Changing a nanobody against a DUF1254 domain-containing protein

The target was a DUF1254 domain-containing protein from Hyphomicrobiales.

Target sequence: MGIKSVGAGIACLLVSTTWVQAAPRLLSRHGAWGVYSYGADTTRCYVLSVPVSKLPAGVDHGENFVTVSRTPVEEQPEAIMGYRLKPESDINVVIADQRFSMFTQDNKAWLQNAGEDRSMISAMRAGSKMTLFATSWRGTQTQYVYSLMGLSAALQASSACK

Starting nanobody, numbered sequentially: QVQLVESGGGLVRTGGSLRLSCAASGSLSSSKSVKWYRQAPGLQREWIATIASFGLTKYASSVEGRFTGSRENEETVYLYLNNLEPEDTAVYYCEVKDLKTFETYWGQGTQVTVSS

This is the structural model for those sequences.
């Protein structure tokens, strides 16, 4: 049994499966919010949560998320739905006594400018829950409740990604 | 309190153009969206366009490429209707949402009539 035959088998084992490192990586969790990197690049981070409740019951909501990422304008919230949104619709957002309206395209929604981003992030940091009201492409009216517990800590942790 | 007035409707031949205006008595700040709807006789109101801030727009497929919206200033939004056809005949409305309540405000509408 020569070194040459072992080298071929070892070469296959030495080729690490680096493709696994391309997936988003959870760096930490703060209450309802996780801090994620874009694969192995820990210099760029975002925070993400999933709904704690979804209405109506008995329909397929798919996967639903809210993320907060950094942009040239600092922190930008985005809603990502598990379905395509009705083109004419907005996503209405309620946080305590404050209300926001998110512009929709396909399955995503965001605020129209940096001033609105700052206002919504401020409300999210101060609140305990956030409710999103959406309309699917079929016209189904849907509702999602997100816990805001841990968001401020998650955002602070994400600022260390440099 | 915001009050809305649509204007610029009229009678036009097939292939013609019109410019509709949505004017507010209060501020239509650059962060607010204005939506356009139309209602043909006997039909439900149909969404046709959303004009948001900073050039962010979207259109119903029935009017995309023919209709173009723009914000003129804090008080006025335009909708340019080009290559009009008889099926575009309707009362055209603009809508704004009050973010304190999510209630919507509509103007009185402006009639567009396209003759063959």
């Amino acid at each position: 049994m020569g070194i040459k035959s072992v080298g071929a088998g070892i070469a296959c084992l030495l080729v690490s499966t680096t493709w696994v490192q391309a997936a988003p990586r959870l760096l930490s969790r703060h209450g309802a919010w996780g801090v994620y990197s874009y694969g192995a690049d820990t210099t760029r981070c975002y925070v993400l949560s999933v709904p704690v409740s979804k209405l109506p019951a008995g329909v397929d909501h798919g996967e639903n998320f809210v993320t907060v990422s950094r942009t040239p304008v600092e922190e930008q919230p985005e809603a990502i739905m598990g379905y395509r949104l009705k083109p004419e619709s907005d996503i209405n957002v309620v946080i305590a006594d404050q209300r926001f309206s998110m512009f929709t395209q396909d399955n995503k929604a965001w605020l129209q400018n940096a001033g609105e981003d700052r206002s919504m992030i401020s409300a999210m940091r101060a609140g305990s829950k956030m409710t999103l009201f959406a309309t699917s492409w079929r016209g189904t009216q849907t509702q999602y409740v997100y816990s805001l517990m841990g968001l401020s800590a998650a955002l602070q942790a994400s600022s260390a990604c440099k | 309190q915001v009050q809305l007035v649509e204007s610029g409707g009229g009678l036009v031949r097939t292939g013609g153009s019109l410019r509709l205006s949505c004017a507010a008595s209060g501020s239509l700040s650059s962060s607010k969206s204005v939506k356009w709807y139309r209602q043909a006789p006997g039909l439900q109101r149909e969404w046709i366009a959303t004009i948001a801030s900073f050039g962010l727009t979207k259109y119903a497929s029935s009017v995309e490429g023919r209709f173009t919206g723009s914000r003129e200033n804090e008080e006025t939004v335009y909708l340019y209707l080009n290559n009009l056809e008889p099926e575009d005949t309707a009362v055209y409305y603009c809508e704004v949402k009050d973010l304190k309540t999510f209630e919507t405000y509509w103007g009185q509408g402006t009639q567009v009539t396209v003759s063959s």

All structures and binding outcomes here were computed predictions, not laboratory measurements.

1. The first variant made two CDR1 changes, S30D and S31R, in the starting design, which served as the template. S30 had grazed target Q112, and S31 had rested against target E116. Once both were made, the predicted interaction was badly undermined. R31 formed a salt bridge with E116, but D30 found no lasting partner, and the backbone of binder K100 lost its hydrogen bond to target R99. Neither change could be blamed separately.

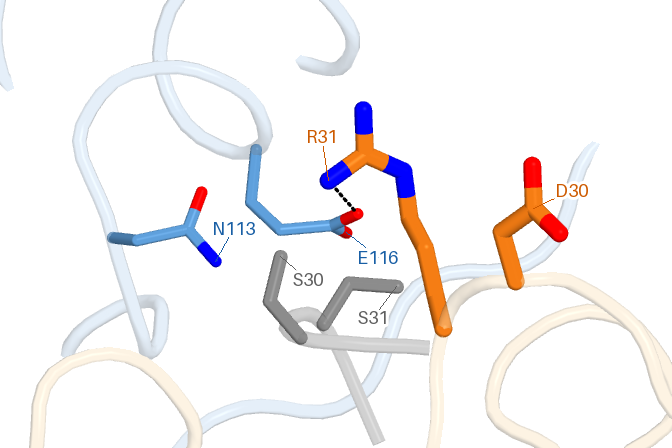
S30D and S31R are shown near target N113 and E116, with the old binder laid onto the new pose (old side chains gray, new orange, target blue). The close-ups each come from a single predicted structure, whose polar contacts are dashed; the description keeps to bonds found in a majority of the models.

2. S53L replaced a CDR2 serine that had hydrogen-bonded to target Q112, including through the backbone. The predicted binding verdict was strongly unfavorable, and the nanobody could not be placed reliably. A greasy side chain probably suited this polar loop poorly.

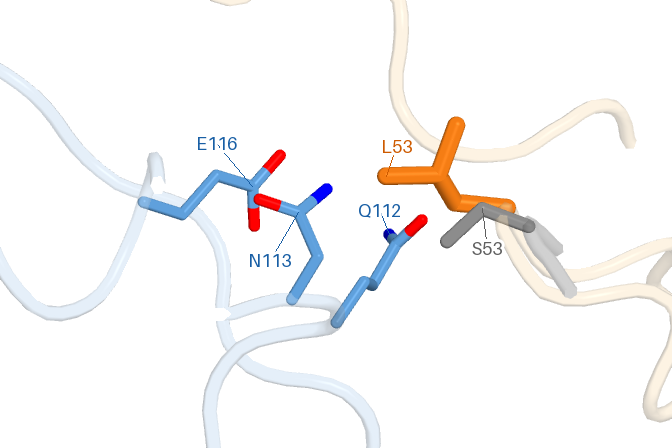
S53L is shown near target Q112, N113 and E116, laid onto the earlier pose.

3. F102G removed a CDR3 ring that had lain across target N92, V94 and R99. This variant came out as likely a far looser binder than the template, with no dependable binding mode. Glycine presumably left that strand surface uncovered and made the loop floppier.

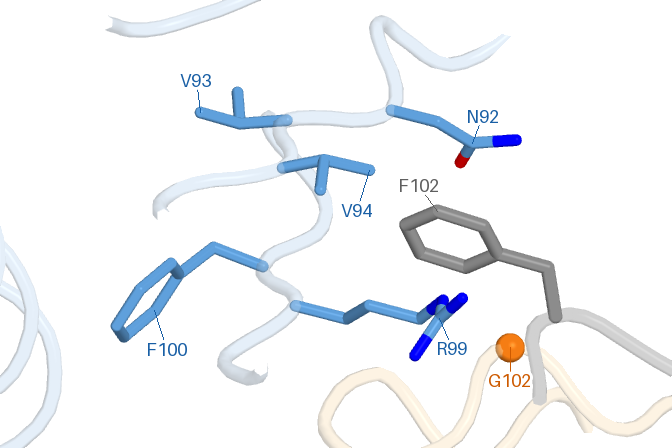
F102G is shown near target N92, V94 and R99, laid onto the earlier pose.

4. K58N shortened a CDR2 lysine that had leaned on target F103 and hydrogen-bonded to the P87 and T104 backbones and the T104 side chain. The change left the predicted hold looser. N58 kept its P87 and F103 contacts but lost T104, probably for lack of reach.

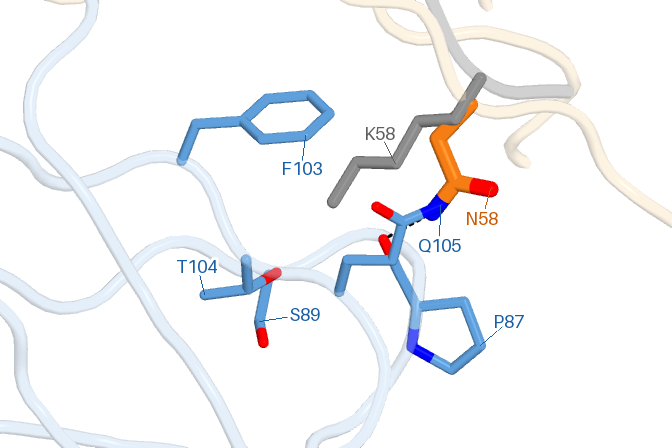
K58N is shown with target P87, F103 and T104.

5. A52V and K58D came together. A52 had sat against target F103 and Q112, while K58 had spanned P87, F103 and T104. With both made, the modelled interaction was severely weakened, and no trustworthy pose emerged. Valine may have crowded a tight spot, or aspartate may have been repelled by the backbone carbonyls that lysine had served.

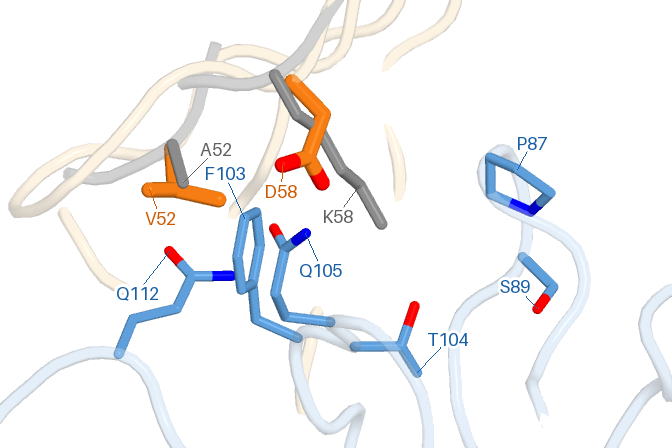
A52V and K58D are shown near target P87, F103, T104 and Q112, laid onto the earlier pose.

6. S30W put tryptophan in place of a serine that had only brushed target Q112. The computed verdict was very unfavorable, and the binding mode became uncertain. So faint an original contact did not explain the loss, though the bulky ring may have disturbed CDR1.

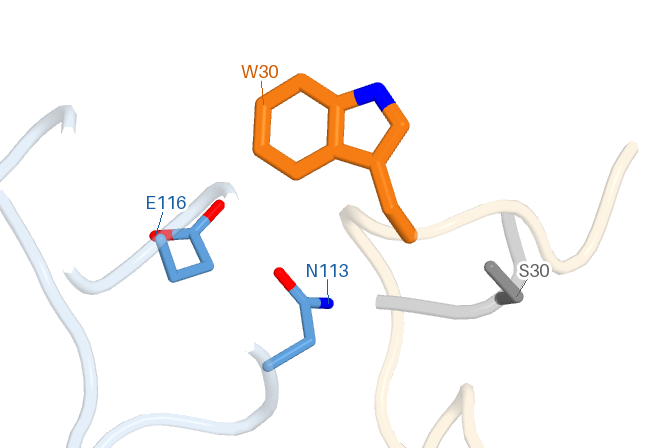
S30W is shown with target N113 and E116.

7. A52F and K58R enlarged the alanine beside target F103 and Q112 and the lysine bonded to P87 and T104. The binder was predicted to be much looser than the template and could not be docked convincingly. Arginine preserved the charge, so size or geometry at either position was the likelier problem.

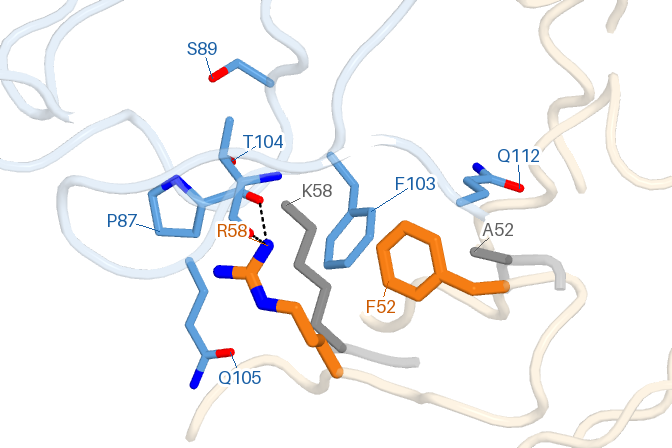
A52F and K58R are shown with target P87, F103, T104 and Q112.

8. S30V was paired with L56A in CDR2. S30 had skimmed target Q112, and L56 had rested on target F103. The pair left the predicted grip far looser, with no reliable placement. Alanine probably covered too little of the F103 ring, although valine could also have contributed.

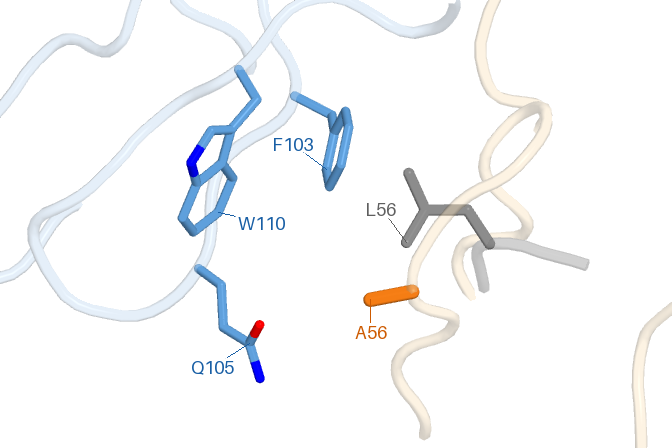
L56A is shown with target F103, Q105 and W110.

9. L99N changed a CDR3 leucine that had made only glancing contact with target R99 and S101. Once it was made, the predicted interaction was strengthened, and this variant became the template. Binder N99 settled against S101 and hydrogen-bonded to target Q112, which apparently outweighed losing the backbone bond from binder K100 to target R99.

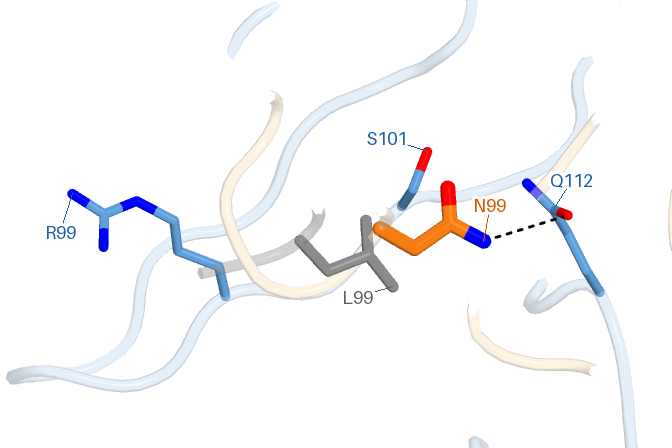
L99N is shown with target R99, S101 and Q112.

10. S33A and L56Y were tried on the new template. S33, in CDR1, had brushed target D90 and Q112, and L56 had contacted F103 and now Q112 too. The predicted verdict was heavily unfavorable, with no credible pose. A rigid ring may have fitted poorly at 56, but the lost serine hydroxyl could not be ruled out.

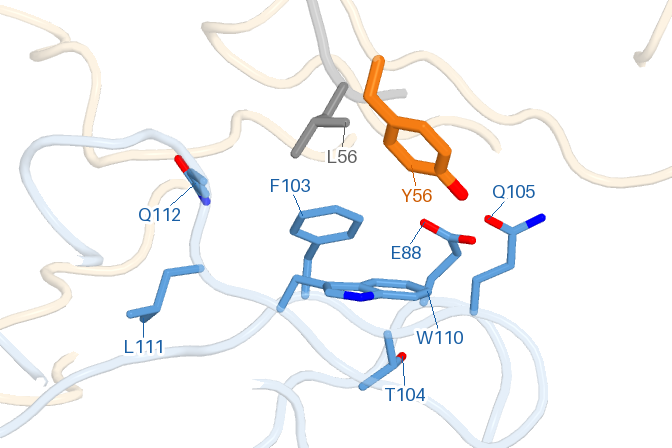
L56Y is shown with target F103, W110 and Q112.

11. S53N replaced a serine that, in this template, had only grazed target Q112 and N113. The binder was predicted to be on par with the template, and the change was not kept. N53 hydrogen-bonded to Q112, while binder A52 lost contact with that residue, perhaps an even trade. Together with S53L, this suggested a preference for polar side chains here.

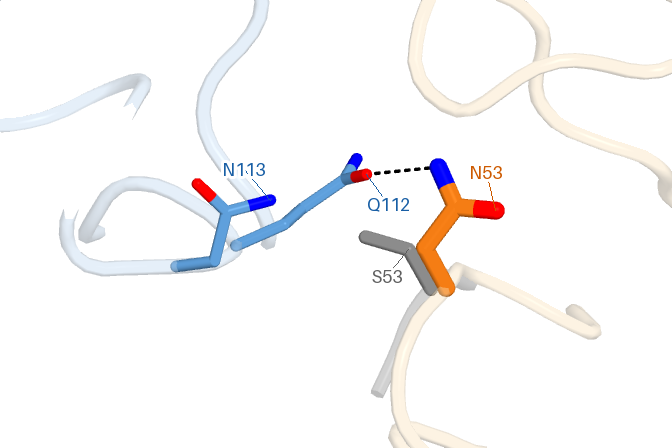
S53N is shown with target Q112 and N113.

12. S31R was combined with the reversion N99L. S31 had no persistent partner in this template, whereas N99 had touched target S101 and bonded to Q112. The pair left the modelled hold much looser. R31 found no partner either, L99 merely skimmed target R99, S101 and Q112, and binder L56 lost Q112. The missing hydrogen bond may have mattered with nothing to replace it, but R31 was also a suspect.

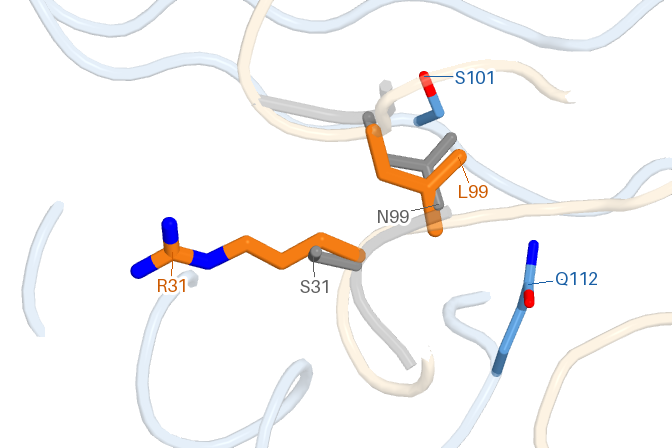
S31R and N99L are shown with target S101 and Q112.

13. L56M swapped the leucine against target F103 and Q112 for methionine. With this change, the predicted interaction was preserved, and the template stayed as it was. M56 kept both contacts and also reached target W110. Its flexible chain seemed to fit among the aromatic rings, though without a clear benefit.

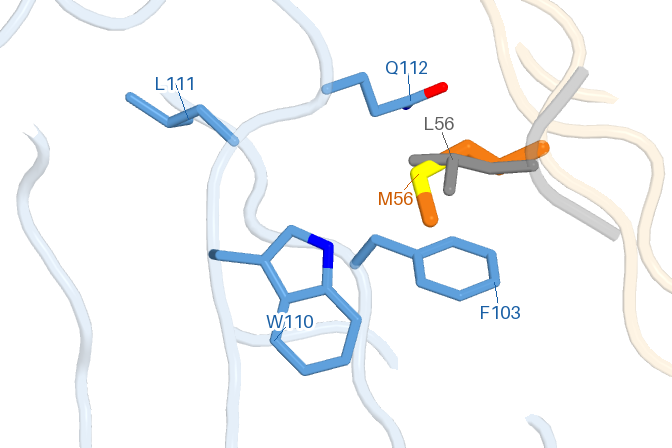
L56M is shown with target F103, W110 and Q112.

14. L56F and F102Y were made together. L56 had touched target F103 and Q112, and F102 had covered target N92, V94, R99 and F100. The computed verdict was sharply unfavorable, and the pose was unresolved. An aromatic ring at 56 was again a plausible cause, as was an extra hydroxyl at 102.

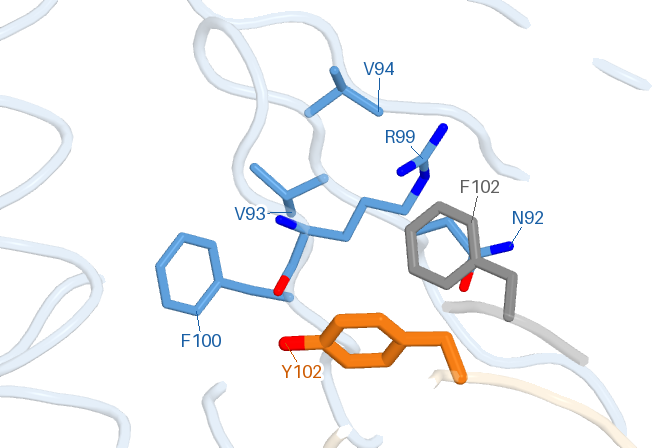
F102Y is shown near target N92, V94, R99 and F100, laid onto the earlier pose.

15. F54N, in CDR2, was paired with N99L. F54 had leaned on target N113, and N99 had contacted target S101 and Q112. The binder was predicted to be tighter, and this variant became the template. N54 hydrogen-bonded to the target L111 backbone, paired backbone to backbone with Q112, and nestled against Q112 and A114. L99 now lay against S101, Q112 and N113, while binder L56 lost Q112. With leucine restored, only F54N separated this variant from the start, so it accounted for the gain over that design. The smaller, polar residue probably let CDR2 approach the target's main chain.

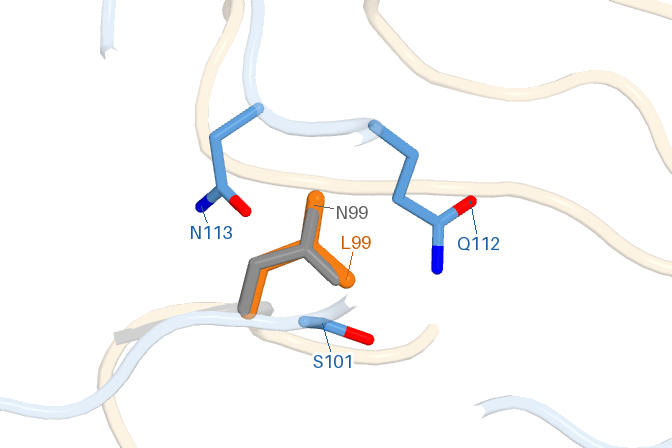
N99L is shown with target S101, Q112 and N113.

16. S30T was combined with L56M. S30 had brushed target N113 and A114, and L56 had rested on F103. The pair left the predicted hold tighter, and both changes were kept. T30 made no lasting contact, while M56 touched F103 and W110. That wider aromatic contact may have helped, but L56M alone had been neutral on the previous template, so the credit could not be assigned.

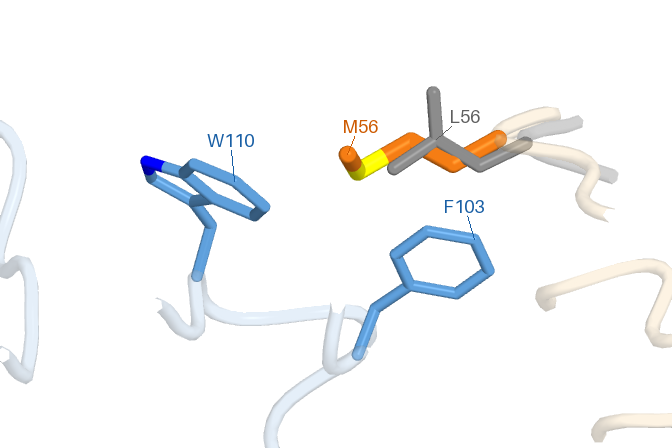
L56M is shown with target F103 and W110.

That last variant was the best overall, carrying S30T, F54N and L56M. It had a confidently modelled interface and was predicted to bind far better than the start.

Final sequence: QVQLVESGGGLVRTGGSLRLSCAASGSLSTSKSVKWYRQAPGLQREWIATIASNGMTKYASSVEGRFTGSRENEETVYLYLNNLEPEDTAVYYCEVKDLKTFETYWGQGTQVTVSS

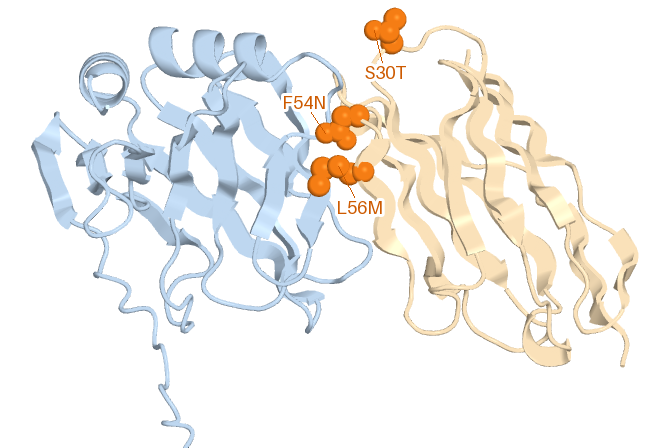
The whole final complex is shown with the target pale blue, the binder pale orange and side chains differing from the start as orange spheres.

The predictions favored small polar residues facing the target's L111 to A114 stretch. That meant asparagine at binder position 54 to bond with the backbone, serine or asparagine at 53, and serine at 31, which ended up bonded to N113. Around target F103, they favored compact T50 and A52 with leucine or methionine at 56. Lysine suited 58, apparently because it could reach the P87, S89 and T104 backbones.

Phenylalanine at binder position 102 was favored for covering target N92, V94, R99 and F100. At binder position 99, asparagine helped alongside F54, while leucine fitted alongside N54. Several contacts came from residues that were never varied: binder K35 and K97 formed salt bridges with target D90, K100 paired with E116, and W47 lay against P87 and E88.

The predictions argued against leucine at 53, glycine at 102, a shorter side chain at 58 and tryptophan at 30, where serine or threonine served. Arginine at 31, larger residues at 52, and alanine or aromatics at 56 also looked best avoided, although each was tried only alongside another change.